# Antibody variants against an XRE family regulator

The target is an XRE family transcriptional regulator from Bacillota, possibly a single domain of it: MYMLNKKIFALRLKFLREQHNLSTQKLADALGLKSKGAITQFEKGIISPSVDTLISIADFFDVSLDYLVGRSDDPRRY

The starting antibody Fv, with heavy (H:) and light (L:) chains each numbered sequentially, is: VH: QITLKESGPTLVKPTQTLTLTCTFSGFGDLAPFAFFSWIRQPPGKALEWLALILSEKVKENNPSLKSRLTVTKDTSKNQVVLTMTNMDPVDTATYYCARIGSTASLVYWGQGTLVTVSS VL: DIQMTQSPSSLSTSVGDRVTITCRASQGIGYYLAWYQQKPGKAPKLLIYEASKLQSGVASRFSGSGSGTDFTFTISSLQPEDVATYFCQQSYTLSDTFGQGTKLEIK

The two are predicted to dock like this:
């Protein structure tokens, strides 16, 4: 069974958030997440996102799912 | 072709500050998205991770070395810089920079630079 | 902090022999385990990632297995050029940790 690479996801999520000058709260709000702490927990590698949350993140930042989950180094969508 | 090369002093006296530069190339437009790590290896001993960096806001130091480490990345110069304060003879090691791949493995390594700390 | 315990610390065997090296994590790391080869005076080279996946350009005699806490690295038929030190590394957490290495020699 494959698991999400929490280390890579955490680092990439934080990078995208900081690159857009967003607080964890503002990103959580933009993604419609109920839990304020969800972004913080993702970025610390404590929890994994749902598929729906992964898609929302990819759409929000306009990056590939493969980049987010550690299957590619290229964030661009084609 | 991706390349990494470490540069800096090879001899440092105890208490001095070490500054090492990793010059990278071959990343093109993807350089801002590249993760790098600093790793050291004392002669005949295990590798020890020192720090990782993606950007100035996304970086981590080995907590066992606390505030002795500073890492920076300047994509415009294709450089990652490690600074380590208060050097001691136990810090004698070969220092490597490496590229962290999407699988979190260290896919590309520089050749390494031996830093000797002695009076 | 995740400790990686690697065994044996050294191994001497014959060309053509099967070589087995083990690595144990102090807590579960899923599949996030890599194996590296390091020859004297050179940087480590990635052989196996995600416990069992062969890095591009690496000979098929190298393989890896395991998940969770117990991992095995195998050379199916030892070649003279395989004399090196081999390291495992967990890539699950932000603090990369390495095994102490296994020095492999030929009799």
């Amino acid at each position: 069974m494959y698991m999400l690479n929490k280390k890579i996801f955490a680092l990439r999520l934080k990078f995208l958030r900081e690159q857009h000058n967003l607080s964890t709260q503002k990103l959580a709000d933009a993604l419609g997440l109920k839990s304020k702490g969800a972004i913080t927990q993702f970025e610390k590698g404590i929890i994994s996102p749902s598929v729906d949350t992964l898609i929302s993140i990819a759409d929000f930042f306009d990056v590939s799912l493969d980049y987010l989950v550690g299957r590619s180094d290229d964030p661009r969508r084609y | 072709q991706i390349t990494l090369k470490e540069s800096g002093p090879t001899l440092v006296k105890p208490t001095q500050t070490l500054t090492l530069t990793c010059t990278f190339s071959g990343f093109g437009d993807l350089a801002p998205f590249a993760f790098f790590s600093w790793i050291r290896q004392p002669p005949g001993k295990a590798l020890e991770w020192l720090a990782l960096i993606l950007s100035e806001k996304v970086k981590e130091n080995n907590p066992s070395l606390k505030s002795r480490l500073t890492v920076t990345k300047d994509t415009s110069k294709n450089q990652v810089v490690l600074t380590m304060t208060n050097m001691d003879p136990v810090d004698t090691a070969t220092y490597y920079c490496a590229r962290i791949g999407s699988t979190a493995s260290l896919v590309y390594w520089g050749q390494g630079t031996l830093v000797t700390v002695s009076s | 902090d995740i400790q990686m315990t690697q065994s044996p610390s050294s191994l001497s065997t014959s060309v053509g022999d099967r070589v087995t090296i083990t690595c144990r994590a102090s807590q579960g790391i899923g599949y996030y385990l890599a194996w590296y080869q390091q020859k004297p005076g050179k940087a480590p080279k990635l052989l196996i990632y995600e416990a069992s996946k062969l890095q591009s350009g690496v000979a098929s005699r190298f393989s890896g297995s395991g998940s969770g806490t117990d991992f095995t690295f195998t050379i199916s038929s030892l070649q003279p050029e395989d004399v090196a030190t081999y390291f495992c590394q967990q890539s699950y957490t932000l603090s990369d940790t390495f095994g102490q290495g296994t020095k492999l020699e030929i009799k």

All structures and binding changes here come from computed predictions of each variant's interface, not from measurements.

## The first loops of both chains

What does Y to A at position L:31 do?

Predicted affinity is about the same. The tyrosine rests against the target's M1 and Y2, while alanine only grazes M1, so this packing seems dispensable. The starting design remains the incumbent, the design each mutant is built from and compared with.

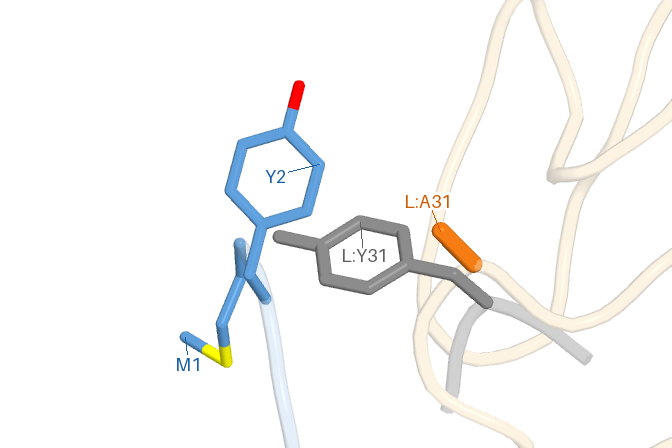
Y to A at L:31 near target M1 and Y2, with the old side chain gray, the new one orange and target residues blue. Dashes in these pictures mark polar contacts in a single prediction; the text counts only contacts that most of the models share.

How does F to W at position H:35 fare?

It is predicted to destabilize the complex and is dropped. Phenylalanine lies against the target's helical residues L11 and R12. The tryptophan mutant has no reliable modelled pose, so crowding by the larger ring is only a guess.

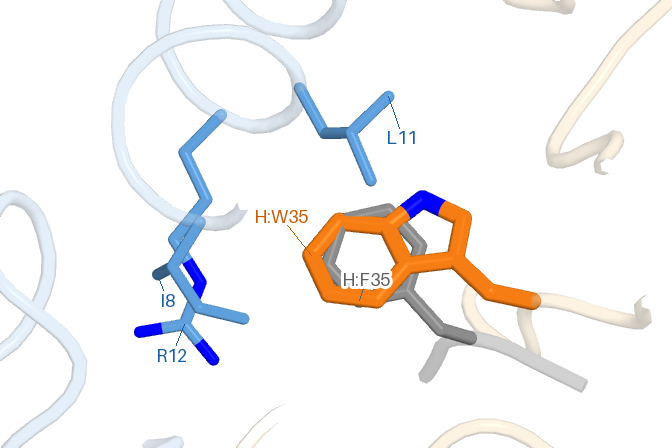
F to W at H:35, with target I8, L11 and R12.

What about G to D at position L:30?

Predicted affinity hardly moves, and the incumbent stays. Glycine brushes the target's M3, and aspartate finds no lasting partner for its charge.

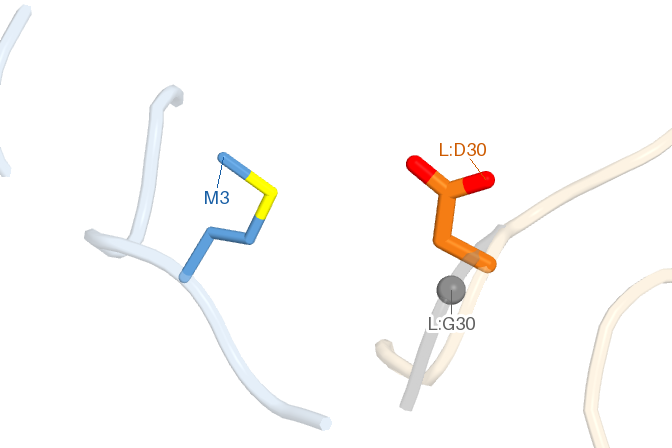
G to D at L:30, with target M3.

What follows from F to P at position H:35?

Predicted affinity is far higher, and this mutant becomes the incumbent. Proline gives up the ring's contacts with target L11 and R12 and makes no steady ones itself, while H:L54 now reaches L11. Given the tryptophan result, a bulky ring here may hinder the fit against the helix.

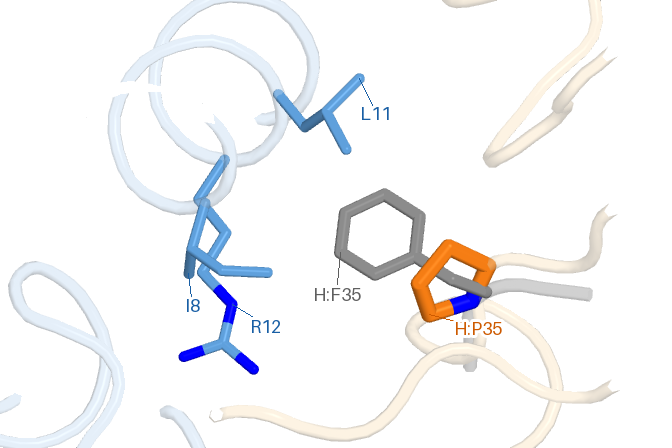
F to P at H:35, with target I8, L11 and R12.

And G to E at position L:30?

The mutation is predicted to stabilize the complex and is carried forward. Where glycine only skims target M3, glutamate forms a salt bridge with target K6, and neighboring contacts rearrange. Its extra methylene may supply reach that aspartate lacks, though aspartate was tried on an earlier incumbent.

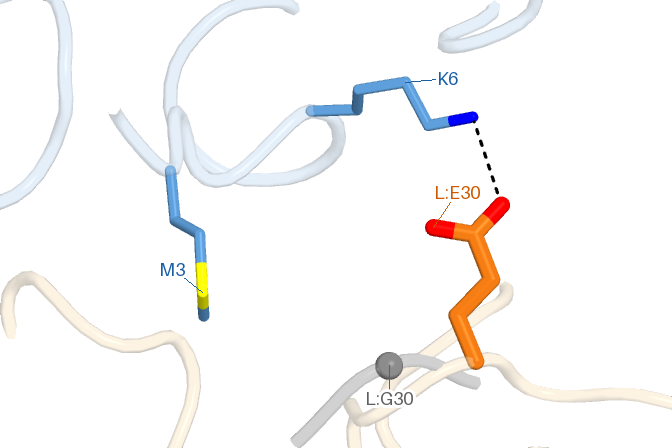
G to E at L:30, with target M3 and K6.

## CDR-H3 and the surrounding loops

What happens with P to G at position H:32, F to Y at H:33, I to L at H:100 and S to N at H:102?

Together they leave predicted affinity about level, and none is kept. H:Y33 adds contact with target Y67 and H:N102 with target D73, while H:32 and H:100 remain peripheral. A broader contact surface need not improve the prediction.

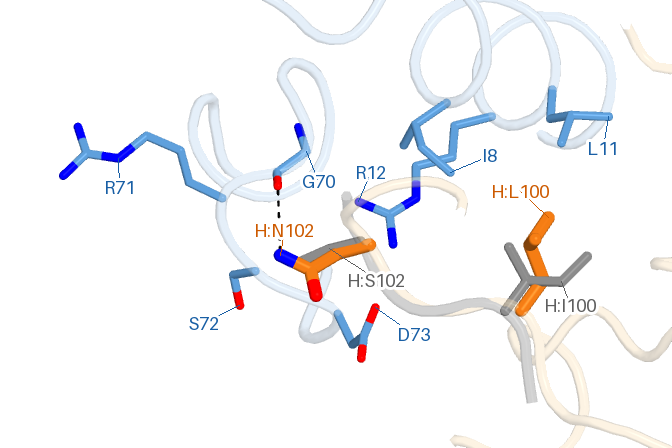
S to N at H:102 and I to L at H:100, with target I8, L11, R12 and G70 to D73.

Does Y to I at position L:31 matter?

Predicted stability is essentially unchanged, so the incumbent holds. Tyrosine now touches target M3 and hydrogen-bonds to the backbone of target L4. Isoleucine keeps neither interaction, at no apparent cost.

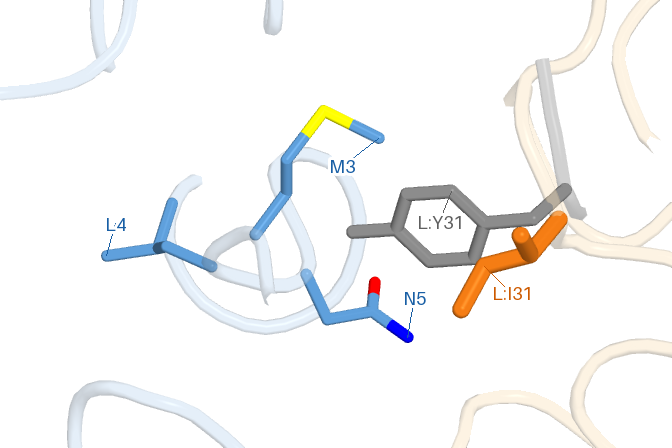
Y to I at L:31, with target M3, L4 and N5.

What comes of P to F at position H:32, F to L at H:33, T to Y at H:103 and E to W at L:30?

Predicted affinity is far lower, and the mutant is set aside. H:F32 and H:L33 both lie against target F15, but L:W30 trades the K6 salt bridge for contact with target M3. H:Y103 loses the backbone hydrogen bond to target N5 and engages G70 and R71, while H:S102 lets go of G70. These polar losses could explain the drop, though no single mutation can be blamed.

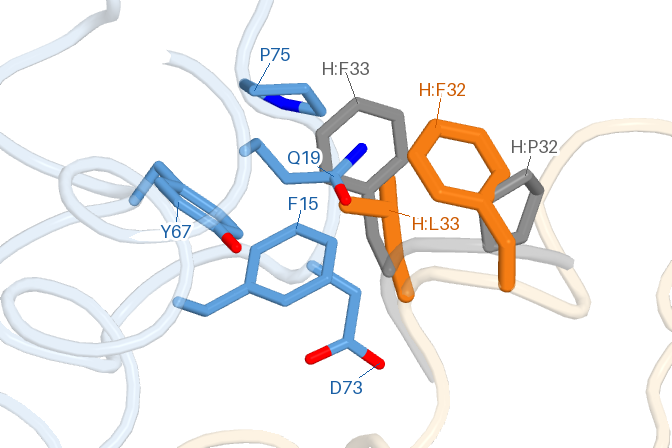
F to L at H:33 and P to F at H:32, with target F15, Y67 and P75.

How about G to E at position H:101, A to D at H:104, S to G at L:91 and D to E at L:96?

This set is predicted to destabilize the complex greatly and is discarded. In the incumbent, H:A104 sits against target I8, H:G101 lies near I8 and D73, and L:D96 pairs with target K7, which L:S91 grazes. The mutant cannot be placed reliably. Acidic groups beside hydrophobic I8 or acidic D73 are a plausible but unproven cause.

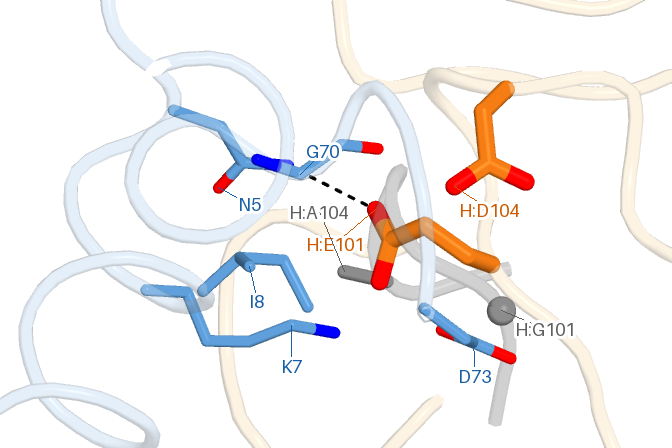
G to E at H:101 and A to D at H:104, with target K7, I8 and D73.

What does G to S at position H:101 change?

It makes little difference to predicted affinity and is not adopted. Like glycine, the small serine only brushes target I8 and D73.

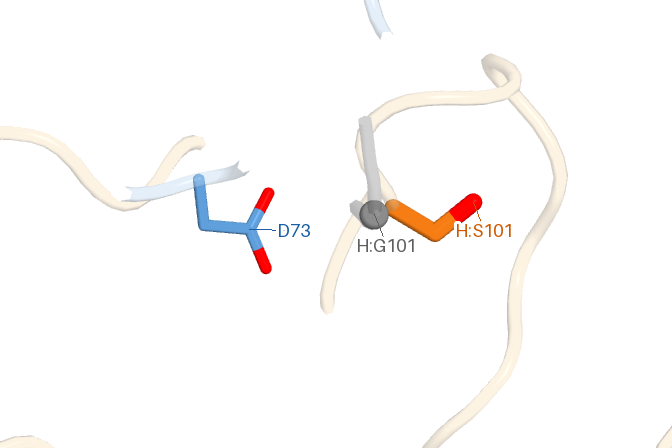
G to S at H:101, with target D73.

## Around the target helix

How does F to Y at position H:33 do alone?

The prediction is about even, and the incumbent stands. Both rings cover target F15 and P75, and tyrosine's added contact with Y67 brings no evident benefit.

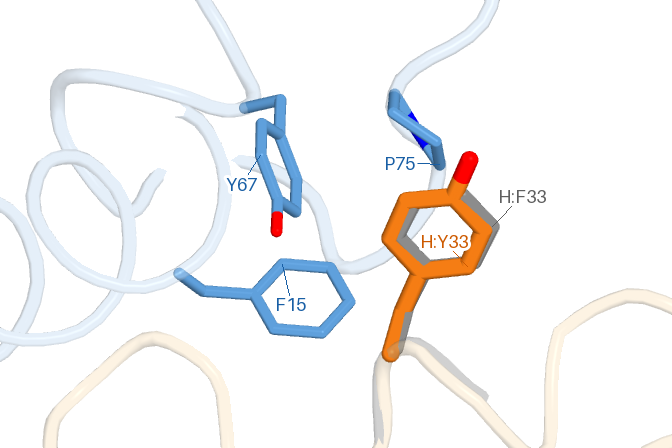
F to Y at H:33, with target F15, Y67 and P75.

What is the effect of K to H at position H:57?

Predicted affinity holds steady, and lysine stays. Histidine in this CDR-H2 position still leans on target E18 but loses the salt bridge, suggesting that this charge pair contributes little.

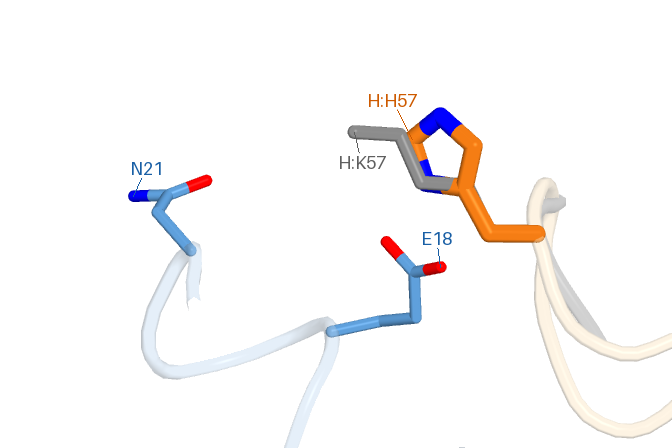
K to H at H:57, with target E18 and N21.

What if F to Y at position H:33, P to I at H:35, G to S at H:101 and Y to N at L:32 are combined?

Predicted affinity is higher, and all four mutations enter the new incumbent. H:I35 meets target L11, where proline has no steady contact, and H:L52 joins it. H:Y33 adds target Y67, while H:S101 stays marginal. L:N32 surrenders tyrosine's hydrogen bonds to the target backbone at L4 and K6, as L:Y92 settles against K6.

The H:33 and H:101 mutations are neutral alone, which points to H:35, L:32 or a joint effect. Isoleucine may fill space beside L11 without an aromatic ring's bulk, but no mutant isolates it.

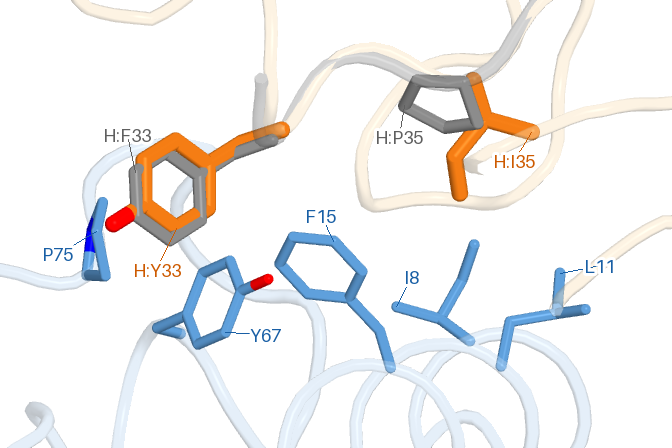
F to Y at H:33 and P to I at H:35, with target I8, L11, F15, Y67 and P75.

## CDR-H1 and CDR-L1

Does P to G at position H:32 shift anything?

Modelled stability is much the same, and proline is retained. Either residue only skims target F15, and glycine's greater flexibility has no visible effect.

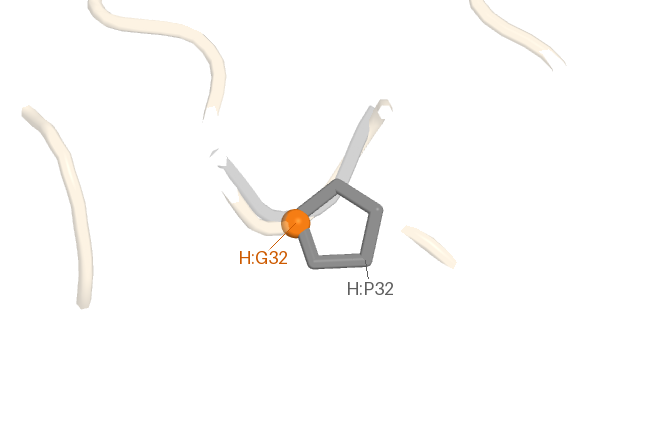
P to G at H:32, with no target residue close enough to draw.

How does Y to I at position L:31 fare on this incumbent?

Again predicted affinity is about equal, so tyrosine stays. Its contacts with target M1 and M3 vanish with isoleucine, further evidence that this grip on the target's N-terminus matters little.

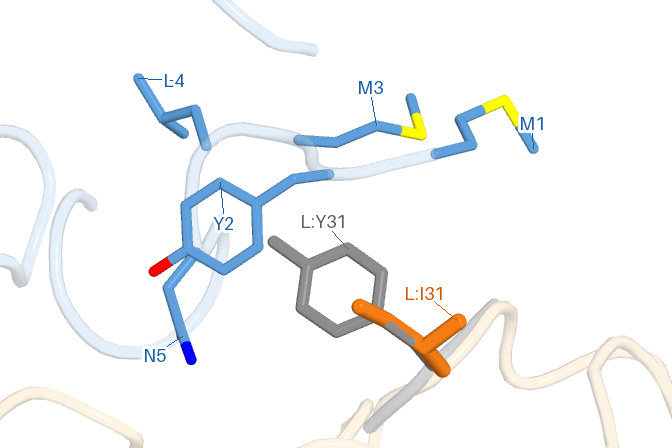
Y to I at L:31, with target M1 to N5.

## The target loop around D73

What does S to N at position H:102 do by itself?

It is predicted to be roughly neutral and is not kept. Both residues hydrogen-bond to the backbone of target G70 and, through their own backbone, to D73. Asparagine's extra packing against D73 appears to add little.

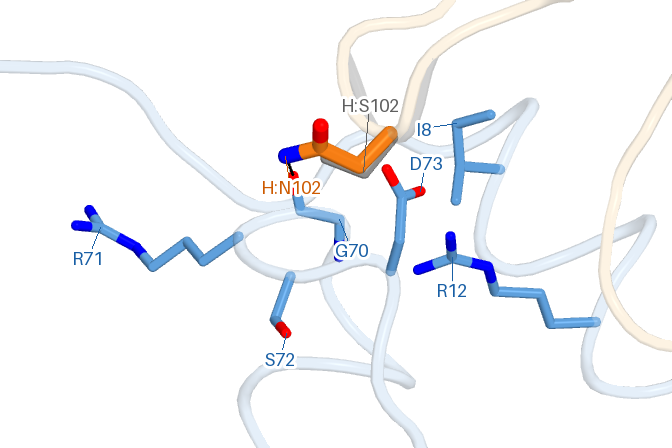
S to N at H:102, with target I8, R12 and G70 to D73.

And R to K at position H:99?

Predicted affinity is comparable, leaving arginine in place. Lysine preserves the salt bridge to target D73, although the backbone hydrogen bond from H:S102 to D73 is lost. Either positive side chain seems to serve.

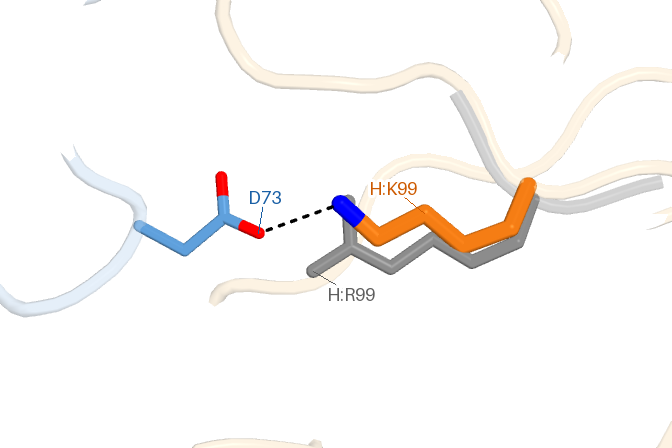
R to K at H:99, with target D73.

What results from Y to F at position H:33, L to F at H:52, S to Y at H:102 and A to L at H:104?

The combination is predicted to destabilize the complex, so the incumbent remains. The phenylalanines keep their predecessors' contacts. H:Y102 spreads along the target loop but loses the hydrogen bond to G70, and H:L104 only grazes target I8, where alanine sits snugly. The links from H:T103 to target N5 and from L:E30 to target K6 also disappear. Added bulk in CDR-H3 may shift the fit, though the mutations cannot be judged separately.

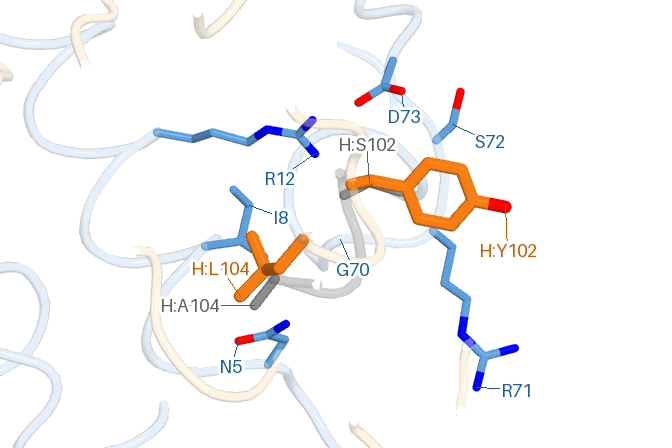
S to Y at H:102 and A to L at H:104, with target N5, I8 and G70 to D73.

## The whole interface

The best design overall has far higher predicted affinity than the start and a confidently modelled interface. It carries H:Y33, H:I35, H:S101, L:E30 and L:N32: VH: QITLKESGPTLVKPTQTLTLTCTFSGFGDLAPYAIFSWIRQPPGKALEWLALILSEKVKENNPSLKSRLTVTKDTSKNQVVLTMTNMDPVDTATYYCARISSTASLVYWGQGTLVTVSS VL: DIQMTQSPSSLSTSVGDRVTITCRASQGIEYNLAWYQQKPGKAPKLLIYEASKLQSGVASRFSGSGSGTDFTFTISSLQPEDVATYFCQQSYTLSDTFGQGTKLEIK

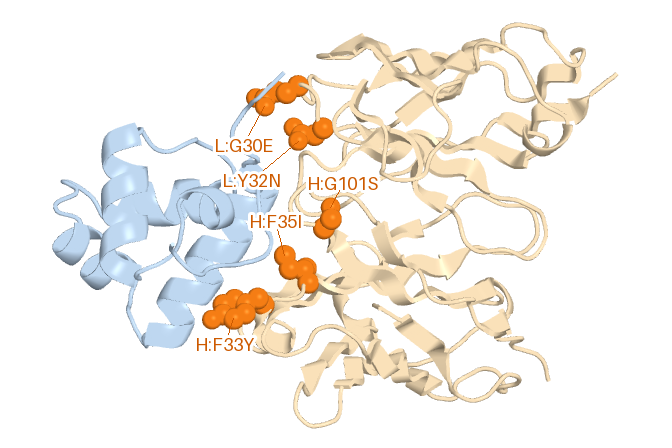
The final complex, with the target pale blue, the binder pale orange and side chains that differ from the start as orange spheres.

What does this target want from a binder?

The predictions favor hydrophobic cover for the target's helix: H:A104 on I8, H:I35, H:L52 and L:L94 on L11, H:L54 and H:V58 across L11 and F15, and phenylalanine or tyrosine at H:33 on F15 and P75. The clearest preferences are for a nonaromatic residue at H:35, either proline or isoleucine in the combination tested, and for glutamate at L:30 to reach target K6.

The favored design also pairs L:D96 with target K7 and a positive residue at H:99 with target D73. A small polar residue at H:102 bonds to target G70, and the H:T103 backbone bonds to target N5. Positions L:31, H:32 and H:57 tolerate the single mutations tried.

The predictions argue against large rings at H:35. Less certainly, because the evidence comes from combined mutations, they also disfavor bulky or acidic side chains across H:101 to H:104.